# Interface variants of a minibinder against bacteriohemerythrin

The binder covers a surface of bacteriohemerythrin, from Rhodospirillaceae, formed by the protein's N-terminal loop and two helical stretches. The surface is largely nonpolar, with a few polar side chains and exposed backbone groups. All complexes described here are computer models, and the binding outcomes are predicted from them, not measured.

Target sequence: MSLVQWSDELTVGVAAVDDDHRKLFSLVNYLYDSMVAGRERPVVDDFINSLLIYTREHFAREEAFFEETGYPDSFVHKKEHDDLIRQITDVRESFKSGATPQKTLEMIGFLNKWLIEHIRKSDKKYAPHLHAQGIS

Starting binder, 72 residues: SEVERLRREYRRLKRELERRKREAKRQFQYYLQNGLGKEEVRVLERMAYVIMRIHRRLRRIARRIRELLAAQ

Predicted structure:
């Protein structure tokens, strides 16, 4: 059973983006599972690093779509991306004193809430624009 | 045999583990929908420590089974 289950309501309608979103939720679930299994701190740190790398790759993919298609709200959308990257980086630094279950649970809760809200409020807004430019 | 007893204990603990994992995930999902503050995180943390303890017991039993089979 997954902590967060993908649901069709989160579908944006752009295949590459929907694949990325499924992968991101899968990584968050793996982080939770790794923590409760009692895996060593280096293994948990590796999951967090992978999550950050993949998040950057996902954001770069969206931003490339915005550049290719001239999405009008690209600047505001990119600021949301930059804000998350900064927040994850700050949390990652706080883990250097110890990745406790408390800190890990707080990060999972934050990421889950952020991702759902960002998809619903920001990612779905660009789908009609990308579709009009032939991207689906 | 000792291996058979350990396998039975392993299966019992595995069922308990799965039950507690489901409970913890349902509680986490509830808090995500209704508010996840410090008190809610403390509840989830306590549930996580129980799960971690069962995982450690399962690993110990599996290790003991491997040792016994290797000695045969």
């Amino acid at each position: 059973m997954s902590l967060v289950q993908w649901s069709d309501e989160l579908t944006v309608g752009v295949a590459a983006v929907d694949d990325d979103h499924r992968k991101l939720f899968s990584l968050v679930n793996y982080l939770y599972d790794s923590m409760v299994a009692g895996r060593e701190r280096p293994v948990v740190d590796d999951f967090i690093n992978s999550l950050l790398i993949y998040t950057r790759e996902h954001f770069a993919r969206e931003e490339a779509f915005f550049e290719e298609t001239g999405y009008p709200d690209s600047f505001v959308h990119k600021k949301e991306h930059d804000d998350l990257i900064r927040q994850i980086t700050d949390v990652r630094e706080s883990f250097k004193s110890g990745a406790t279950p408390q800190k890990t649970l707080e990060m999972i809760g934050f990421l889950n809430k952020w991702l759902i809200e960002h998809i619903r409020k920001s990612d779905k807004k660009y789908a009609p624009h990308l579709h009009a430019q032939g991207i689906s | 045999s000792e291996v058979e007893r350990l396998r039975r204990e392993y299966r019992r603990l595995k069922r308990e583990l799965e039950r507690r994992k489901r409970e913890a995930k349902r509680q986490f999902q509830y808090y995500l929908q209704n508010g996840l503050g410090k008190e809610e995180v403390r509840v989830l943390e306590r549930m996580a420590y129980v799960i971690m303890r069962i995982h450690r017991r399962l690993r110990r039993i599996a290790r003991r089974i491997r040792e016994l089979l290797a000695a045969q």

The target contributes M1 to V4, a stretch from Y32 to G38, and a helix face from P101 to N112. Helix 1 of the binder lies against the N-terminal loop and target Y32, while helix 2 runs from target E106 past P101 to A37. Mutations always refer to the binder, and each variant is made from and compared with the running best, initially the starting design.

## The edges of the interface

Y49F+H55L renders the binder far less potent in the prediction. Binder Y49 rests on target P101 and H55 on target A37, but the variant has no reliably modelled binding mode. Both mutations remove hydrogen-bonding groups, which may matter near the exposed backbone around A37.

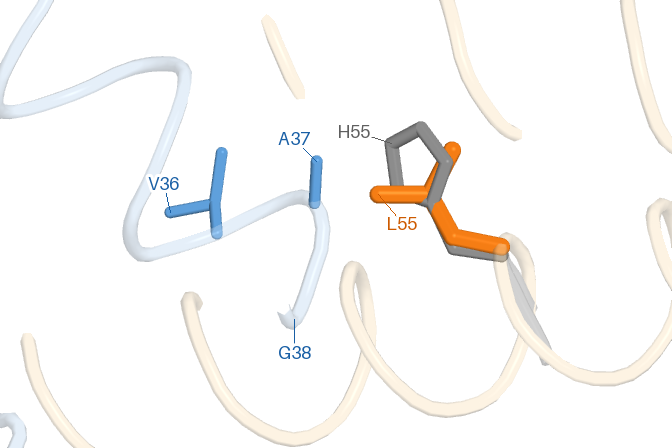
H55L near target V36, A37 and G38, overlaid on the earlier pose, with the old side chain gray, the new one orange and the target blue, as in all close-ups. The close-ups each come from a single predicted structure, whose polar contacts are dashed; some don't hold up in repeat predictions, and the text doesn't count them.

Q29Y+E45W is expected to leave the binder holding the target far less tightly, and the model cannot place it with confidence. Binder Q29 hydrogen-bonds to the backbone of target S2 and L3, and E45 lies against target Q102. Large rings may fit poorly at these polar contacts.

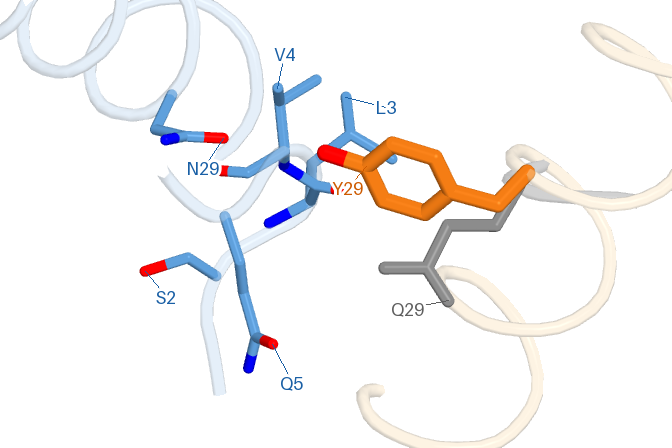
Q29Y near target S2, L3, V4, Q5 and N29, overlaid on the earlier pose.

Here R22F+L36V is examined. Predicted binding is greatly diminished, and no dependable complex emerges. Binder R22 contacts target M1, and L36 reaches from the binder's loop to target G109. Valine may be too short for that contact, though the loss of the arginine could equally be responsible.

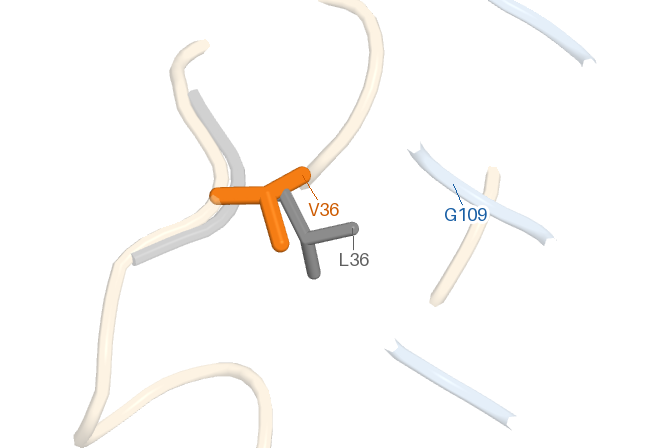
L36V near target G109, overlaid on the earlier pose.

Q29H+I51Y is predicted to make the binder much less potent, with its position on the target uncertain. Histidine may not reproduce the glutamine's backbone hydrogen bonds, and tyrosine adds considerable bulk where binder I51 meets target V36.

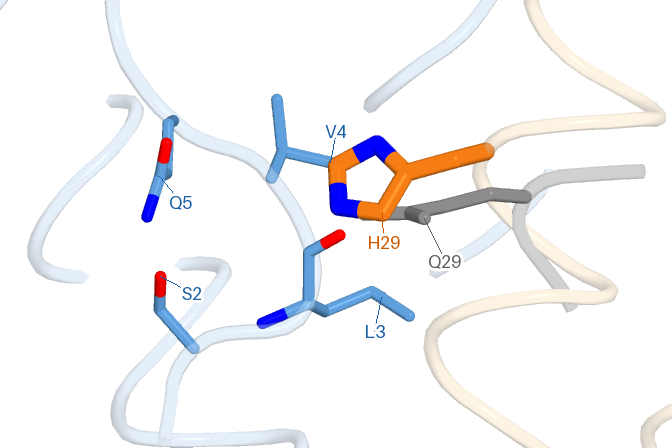
Q29H near target S2, L3, V4 and Q5.

As modelled, Q29H+Y49M leaves the binder attached far less tightly, again without a trustworthy pose. Methionine replaces the ring against target P101. Q29H now appears in two poor variants with different partners, which casts suspicion on it without isolating it.

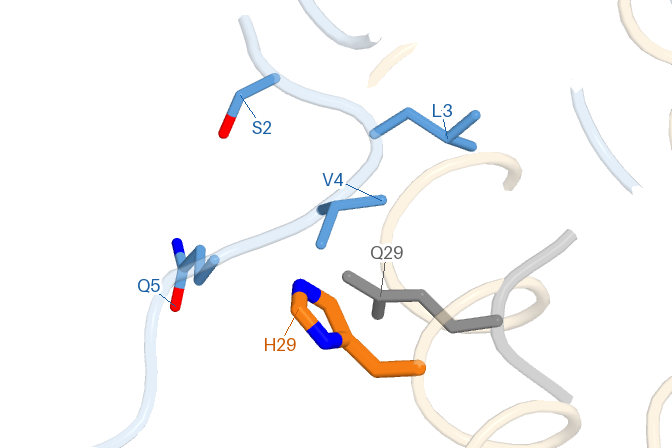
Q29H with target S2, L3, V4 and Q5.

The next variant is Q29L+I51L+R59E. Computed binding is sharply reduced, and the pose is unresolved. A leucine side chain at 29 cannot hydrogen-bond to target S2 or L3, and glutamate cannot replace binder R59 as a donor to the backbone of target A37. The conservative change beside target V36 cannot be judged in this company.

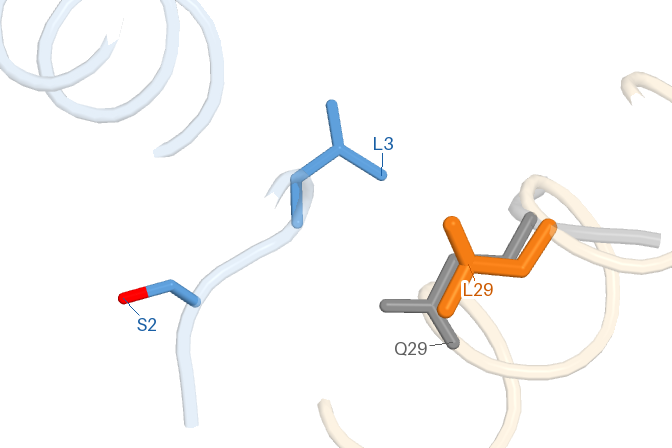
Q29L near target S2 and L3, overlaid on the earlier pose.

## Charged contacts at target D33 and Q102

K25D+Y49W renders the binder far less potent by prediction, with no settled pose. Binder K25 hydrogen-bonds to the backbone of target M1, lies along M1, L3 and Y32, and forms a salt bridge with D33. Aspartate is shorter and would be expected to repel D33, while tryptophan enlarges the group facing target P101.

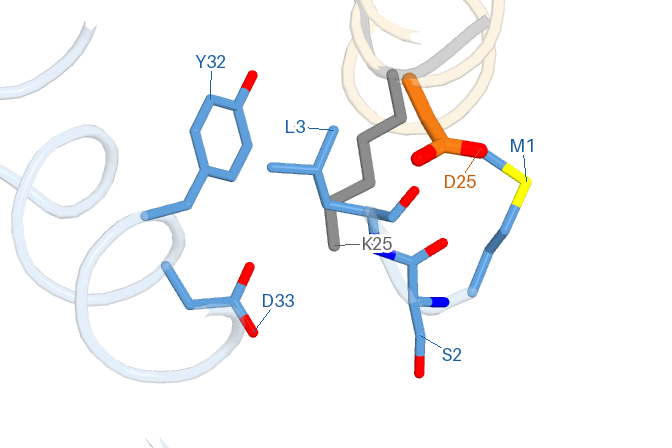
K25D near target M1, S2, L3, Y32 and D33, overlaid on the earlier pose.

K25Y+E45S+R59F is expected to leave the binder gripping the target much less tightly, and no convincing complex forms. The mutations remove the charge paired with target D33, shorten the side chain against Q102 and eliminate the donor to A37. Any of these losses could contribute.

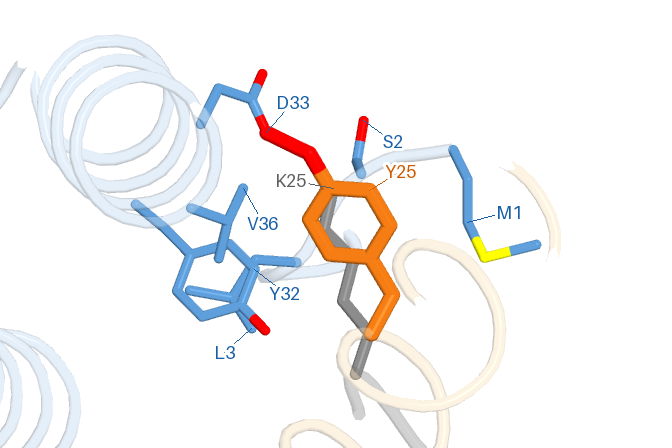
K25Y near target M1, S2, L3, Y32, D33 and V36.

Here A24D+E45K is examined. Modelled binding is greatly diminished, and the binder's placement is unreliable. Binder A24 only grazes target Y32, so aspartate brings a charge close to that ring. Lysine reverses the charge facing target Q102 on an already strongly basic binder. The starting design remains the running best.

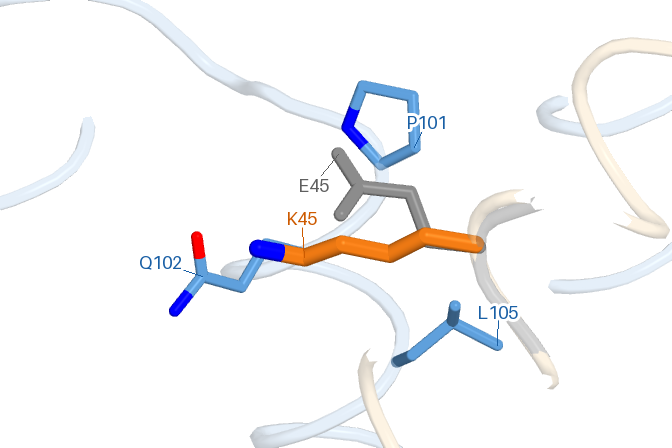
E45K near target P101, Q102 and L105, overlaid on the earlier pose.

## Around target Y32 and L105

L44E renders the binder far more potent in the prediction and becomes the running best. Glutamate keeps the leucine's contact with target L105, presumably through its methylene groups. Elsewhere, binder K25 gains a backbone hydrogen bond with target Y32, H55 bonds to the backbone of target V36, and binder L32 moves from target G109 to L3. Binder A48 and M52 lose contacts with target M35 and V36, respectively. The gain belongs to this one mutation, but the local contact does not explain it, and a small shift of the whole binder may be involved.

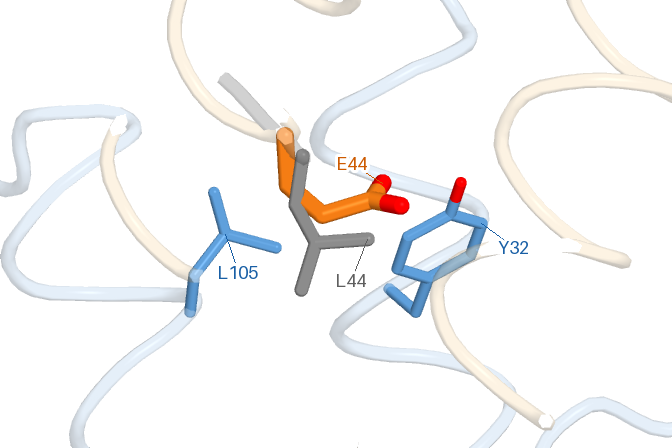
L44E near target Y32 and L105.

K25Q+E44D+I51F is predicted to leave the binder far less tightly bound than this new running best, with no credible pose. Glutamine cannot form the salt bridge with target D33, aspartate has less reach toward L105, and phenylalanine may crowd V36.

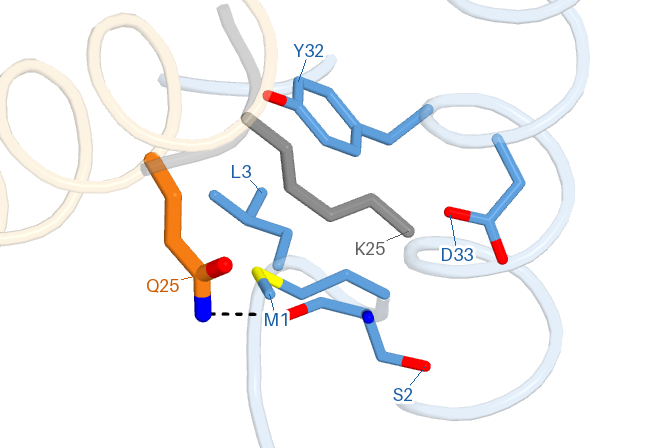
K25Q near target M1, S2, L3, Y32 and D33.

R26K is examined next. Predicted binding is essentially unaffected, and the mutation is not kept. The arginine only brushes target M1 and the lysine makes no lasting contact, consistent with a peripheral position.

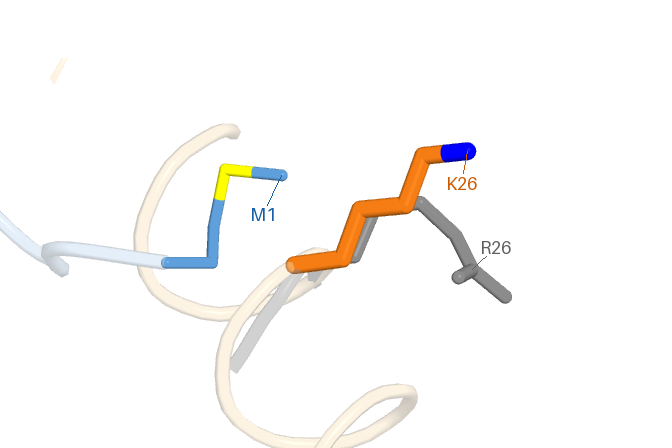
R26K near target M1.

Q29Y+E45L+H55I is predicted to render the binder much less potent. Binder Y29 only skims target L3 and V4, whereas the glutamine rests against L3. Binder I55 still touches target A37 but loses the histidine's hydrogen bonds to the V36 and A37 backbone and its contact with G38. Binder L45 extends its contacts from target Q102 to P101 and L105, while E44 trades L105 for a hydrogen bond to target Y32. The added nonpolar contact apparently does not offset the losses.

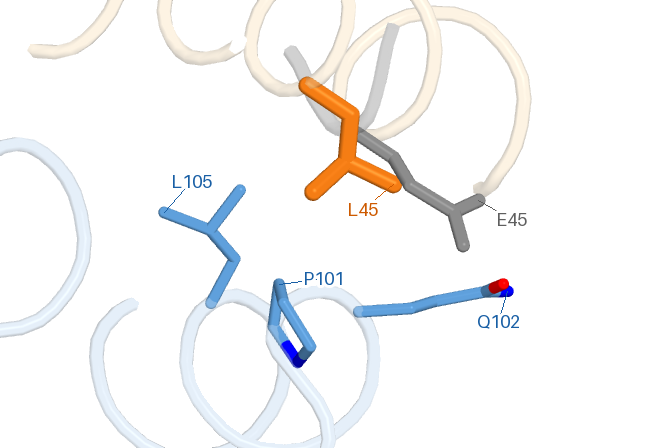
E45L near target P101, Q102 and L105.

F28L+E44Q+E45H is expected to leave the binder holding on far less tightly, and the model finds no consistent arrangement. Binder F28 spans target L3, Y32, L105 and I108, a hydrophobic cluster that leucine may fill less well. The variant also removes two negative charges near target L105 and Q102, so the ring's share is unknown.

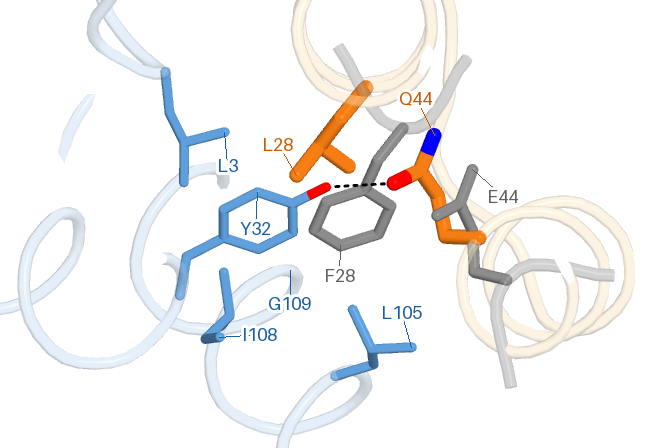
F28L and E44Q near target L3, Y32, L105, I108 and G109.

Here L36R+E45L+R59S is examined. Computed binding is greatly diminished, with no reliable pose. In the running best, binder L36 only lightly contacts target L105 and G109, and R59 just reaches G38, so lost contacts there explain little. E45L, facing target Q102, recurs in a second poor variant.

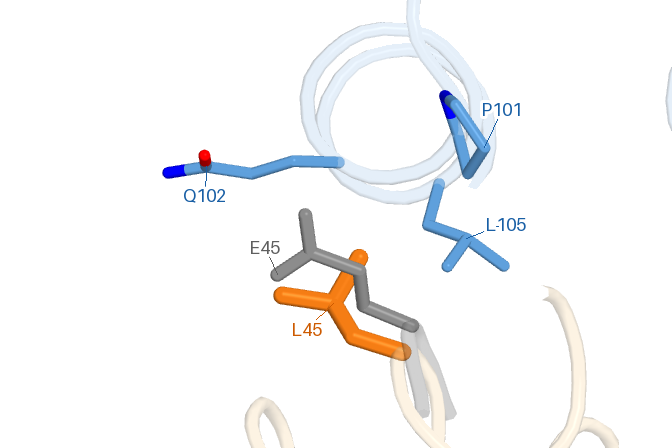
E45L near target P101, Q102 and L105, overlaid on the earlier pose.

## Helix 2 against target M35, V36 and P101

I51L+R56A renders the binder more potent by prediction, and both mutations join L44E in the running best. Leucine keeps the contact with target V36, and neither residue at 56 has a stable target contact. Binder K21 gains a salt bridge with target D33 and R22 meets M1. Binder F28 exchanges target Y32 and L105 for G109, and K25 loses its backbone bond with Y32. These mixed changes do not clearly explain the gain, although I51L is evidently tolerable here despite its earlier presence in a poor variant.

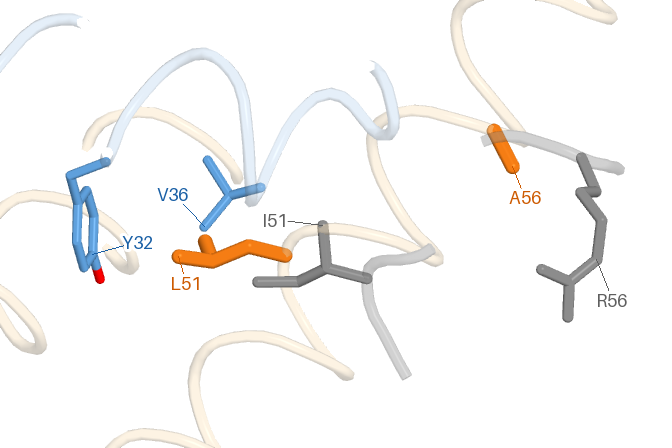
I51L and R56A, with target Y32 and V36.

E45A+A48V+Y49D is predicted to leave the binder bound more tightly and becomes the running best. Binder A48 only grazes target M35 and V36, whereas valine sits against M35 and P101, plausibly filling a nonpolar gap. Binder A45 still meets target Q102, and D49 retains little of the tyrosine's contact with P101. Binder F28 recovers target Y32 and L105, and K25 regains its backbone bond with Y32, while the K21 salt bridge and some contact with target M1 disappear.

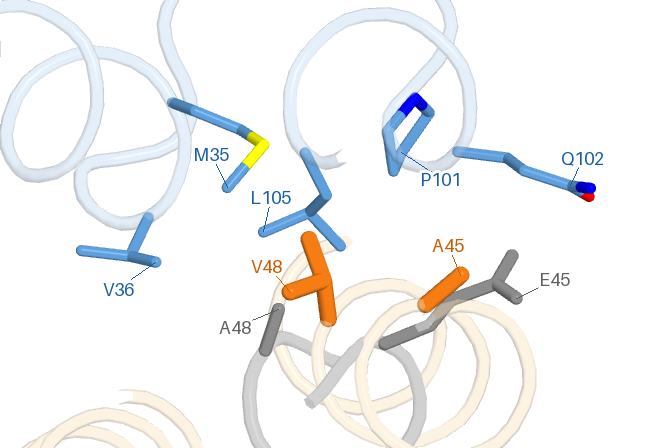
A48V and E45A near target M35, V36, P101, Q102 and L105.

A45E+D49Y, which reverses two of those mutations, is examined next. Predicted binding is diminished, and the running best stands. Glutamate contacts target Q102 and tyrosine again covers P101, but binder M52 and H55 lose target G38, including the histidine's backbone hydrogen bond. New contacts from helix 1 to target M1 and N29 do not compensate. With V48 present, the smaller pair is favored, perhaps because it lets helix 2 settle closer to G38. The two positions are not separated.

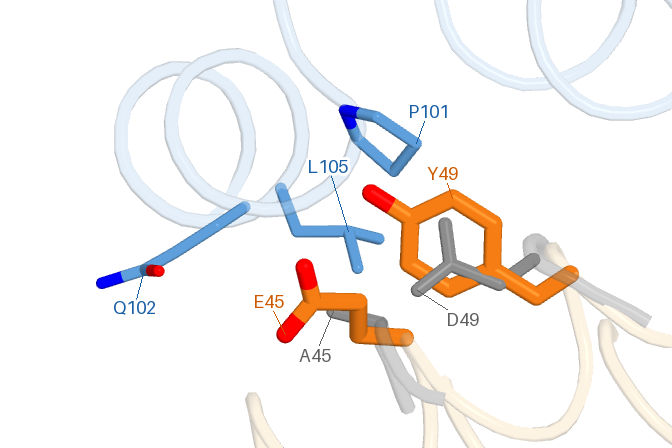
A45E and D49Y near target P101, Q102 and L105.

E44V+M52L renders the binder neither more nor less potent in the prediction and is not adopted. Valine keeps the contact with target L105 but loses the glutamate's hydrogen bond to Y32. Binder M52 lies against target V36 and G38, whereas leucine only skirts M35, G38 and P101. Binder A45 gains target P101, and K25 loses its salt bridge with D33. Unless the mutations offset each other, neither a charge at 44 nor that salt bridge is essential in this background.

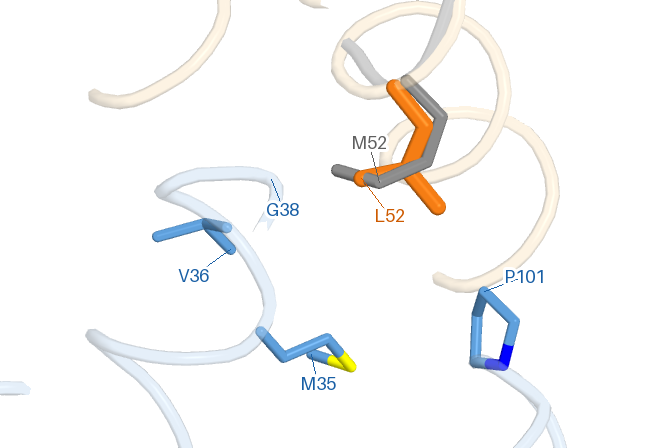
M52L near target M35, V36, G38 and P101.

## The complete interface

The best design carries L44E+E45A+A48V+Y49D+I51L+R56A. It is predicted to bind far better than the starting design, and its interface is modelled with confidence.

Final binder: SEVERLRREYRRLKRELERRKREAKRQFQYYLQNGLGKEEVRVEARMVDVLMRIHARLRRIARRIRELLAAQ

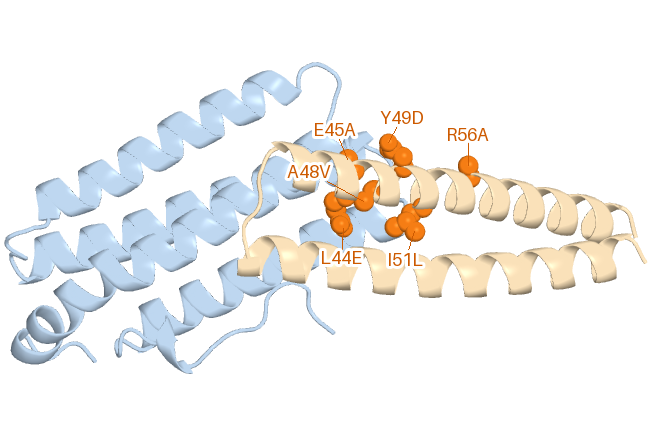
The final complex, with the target pale blue, the binder pale orange and side chains that differ from the start as orange spheres.

On helix 1, the predictions favor keeping lysine at 25 for the target M1 backbone, Y32 and D33, phenylalanine at 28 for the L3, Y32, L105 and I108 cluster, and glutamine at 29 for the S2 and L3 backbone. Every variant altering these positions fares much worse, although each also carries other mutations. Binder L32 and L36 add nonpolar contacts with target L3 and G109.

On helix 2, the predictions favor modest side chains: alanine at 45 against target Q102, valine at 48 against M35 and P101, aspartate at 49, and leucine at 51 against V36. Glutamate at 44, which touches target L105 and hydrogen-bonds to Y32, gives the only isolated improvement, though valine is later tolerated there alongside M52L. Binder V41 and M52 extend the contact surface, and H55 hydrogen-bonds to the backbone of target V36, A37 and G38.

The modelled outcomes argue against aromatic rings at 45 or 51, against removing the lysine at 25, and against nonpolar replacements for the backbone-bonding residues at 29 and 55. They favor a closely fitted nonpolar center with hydrogen bonds to the target's exposed backbone at both ends.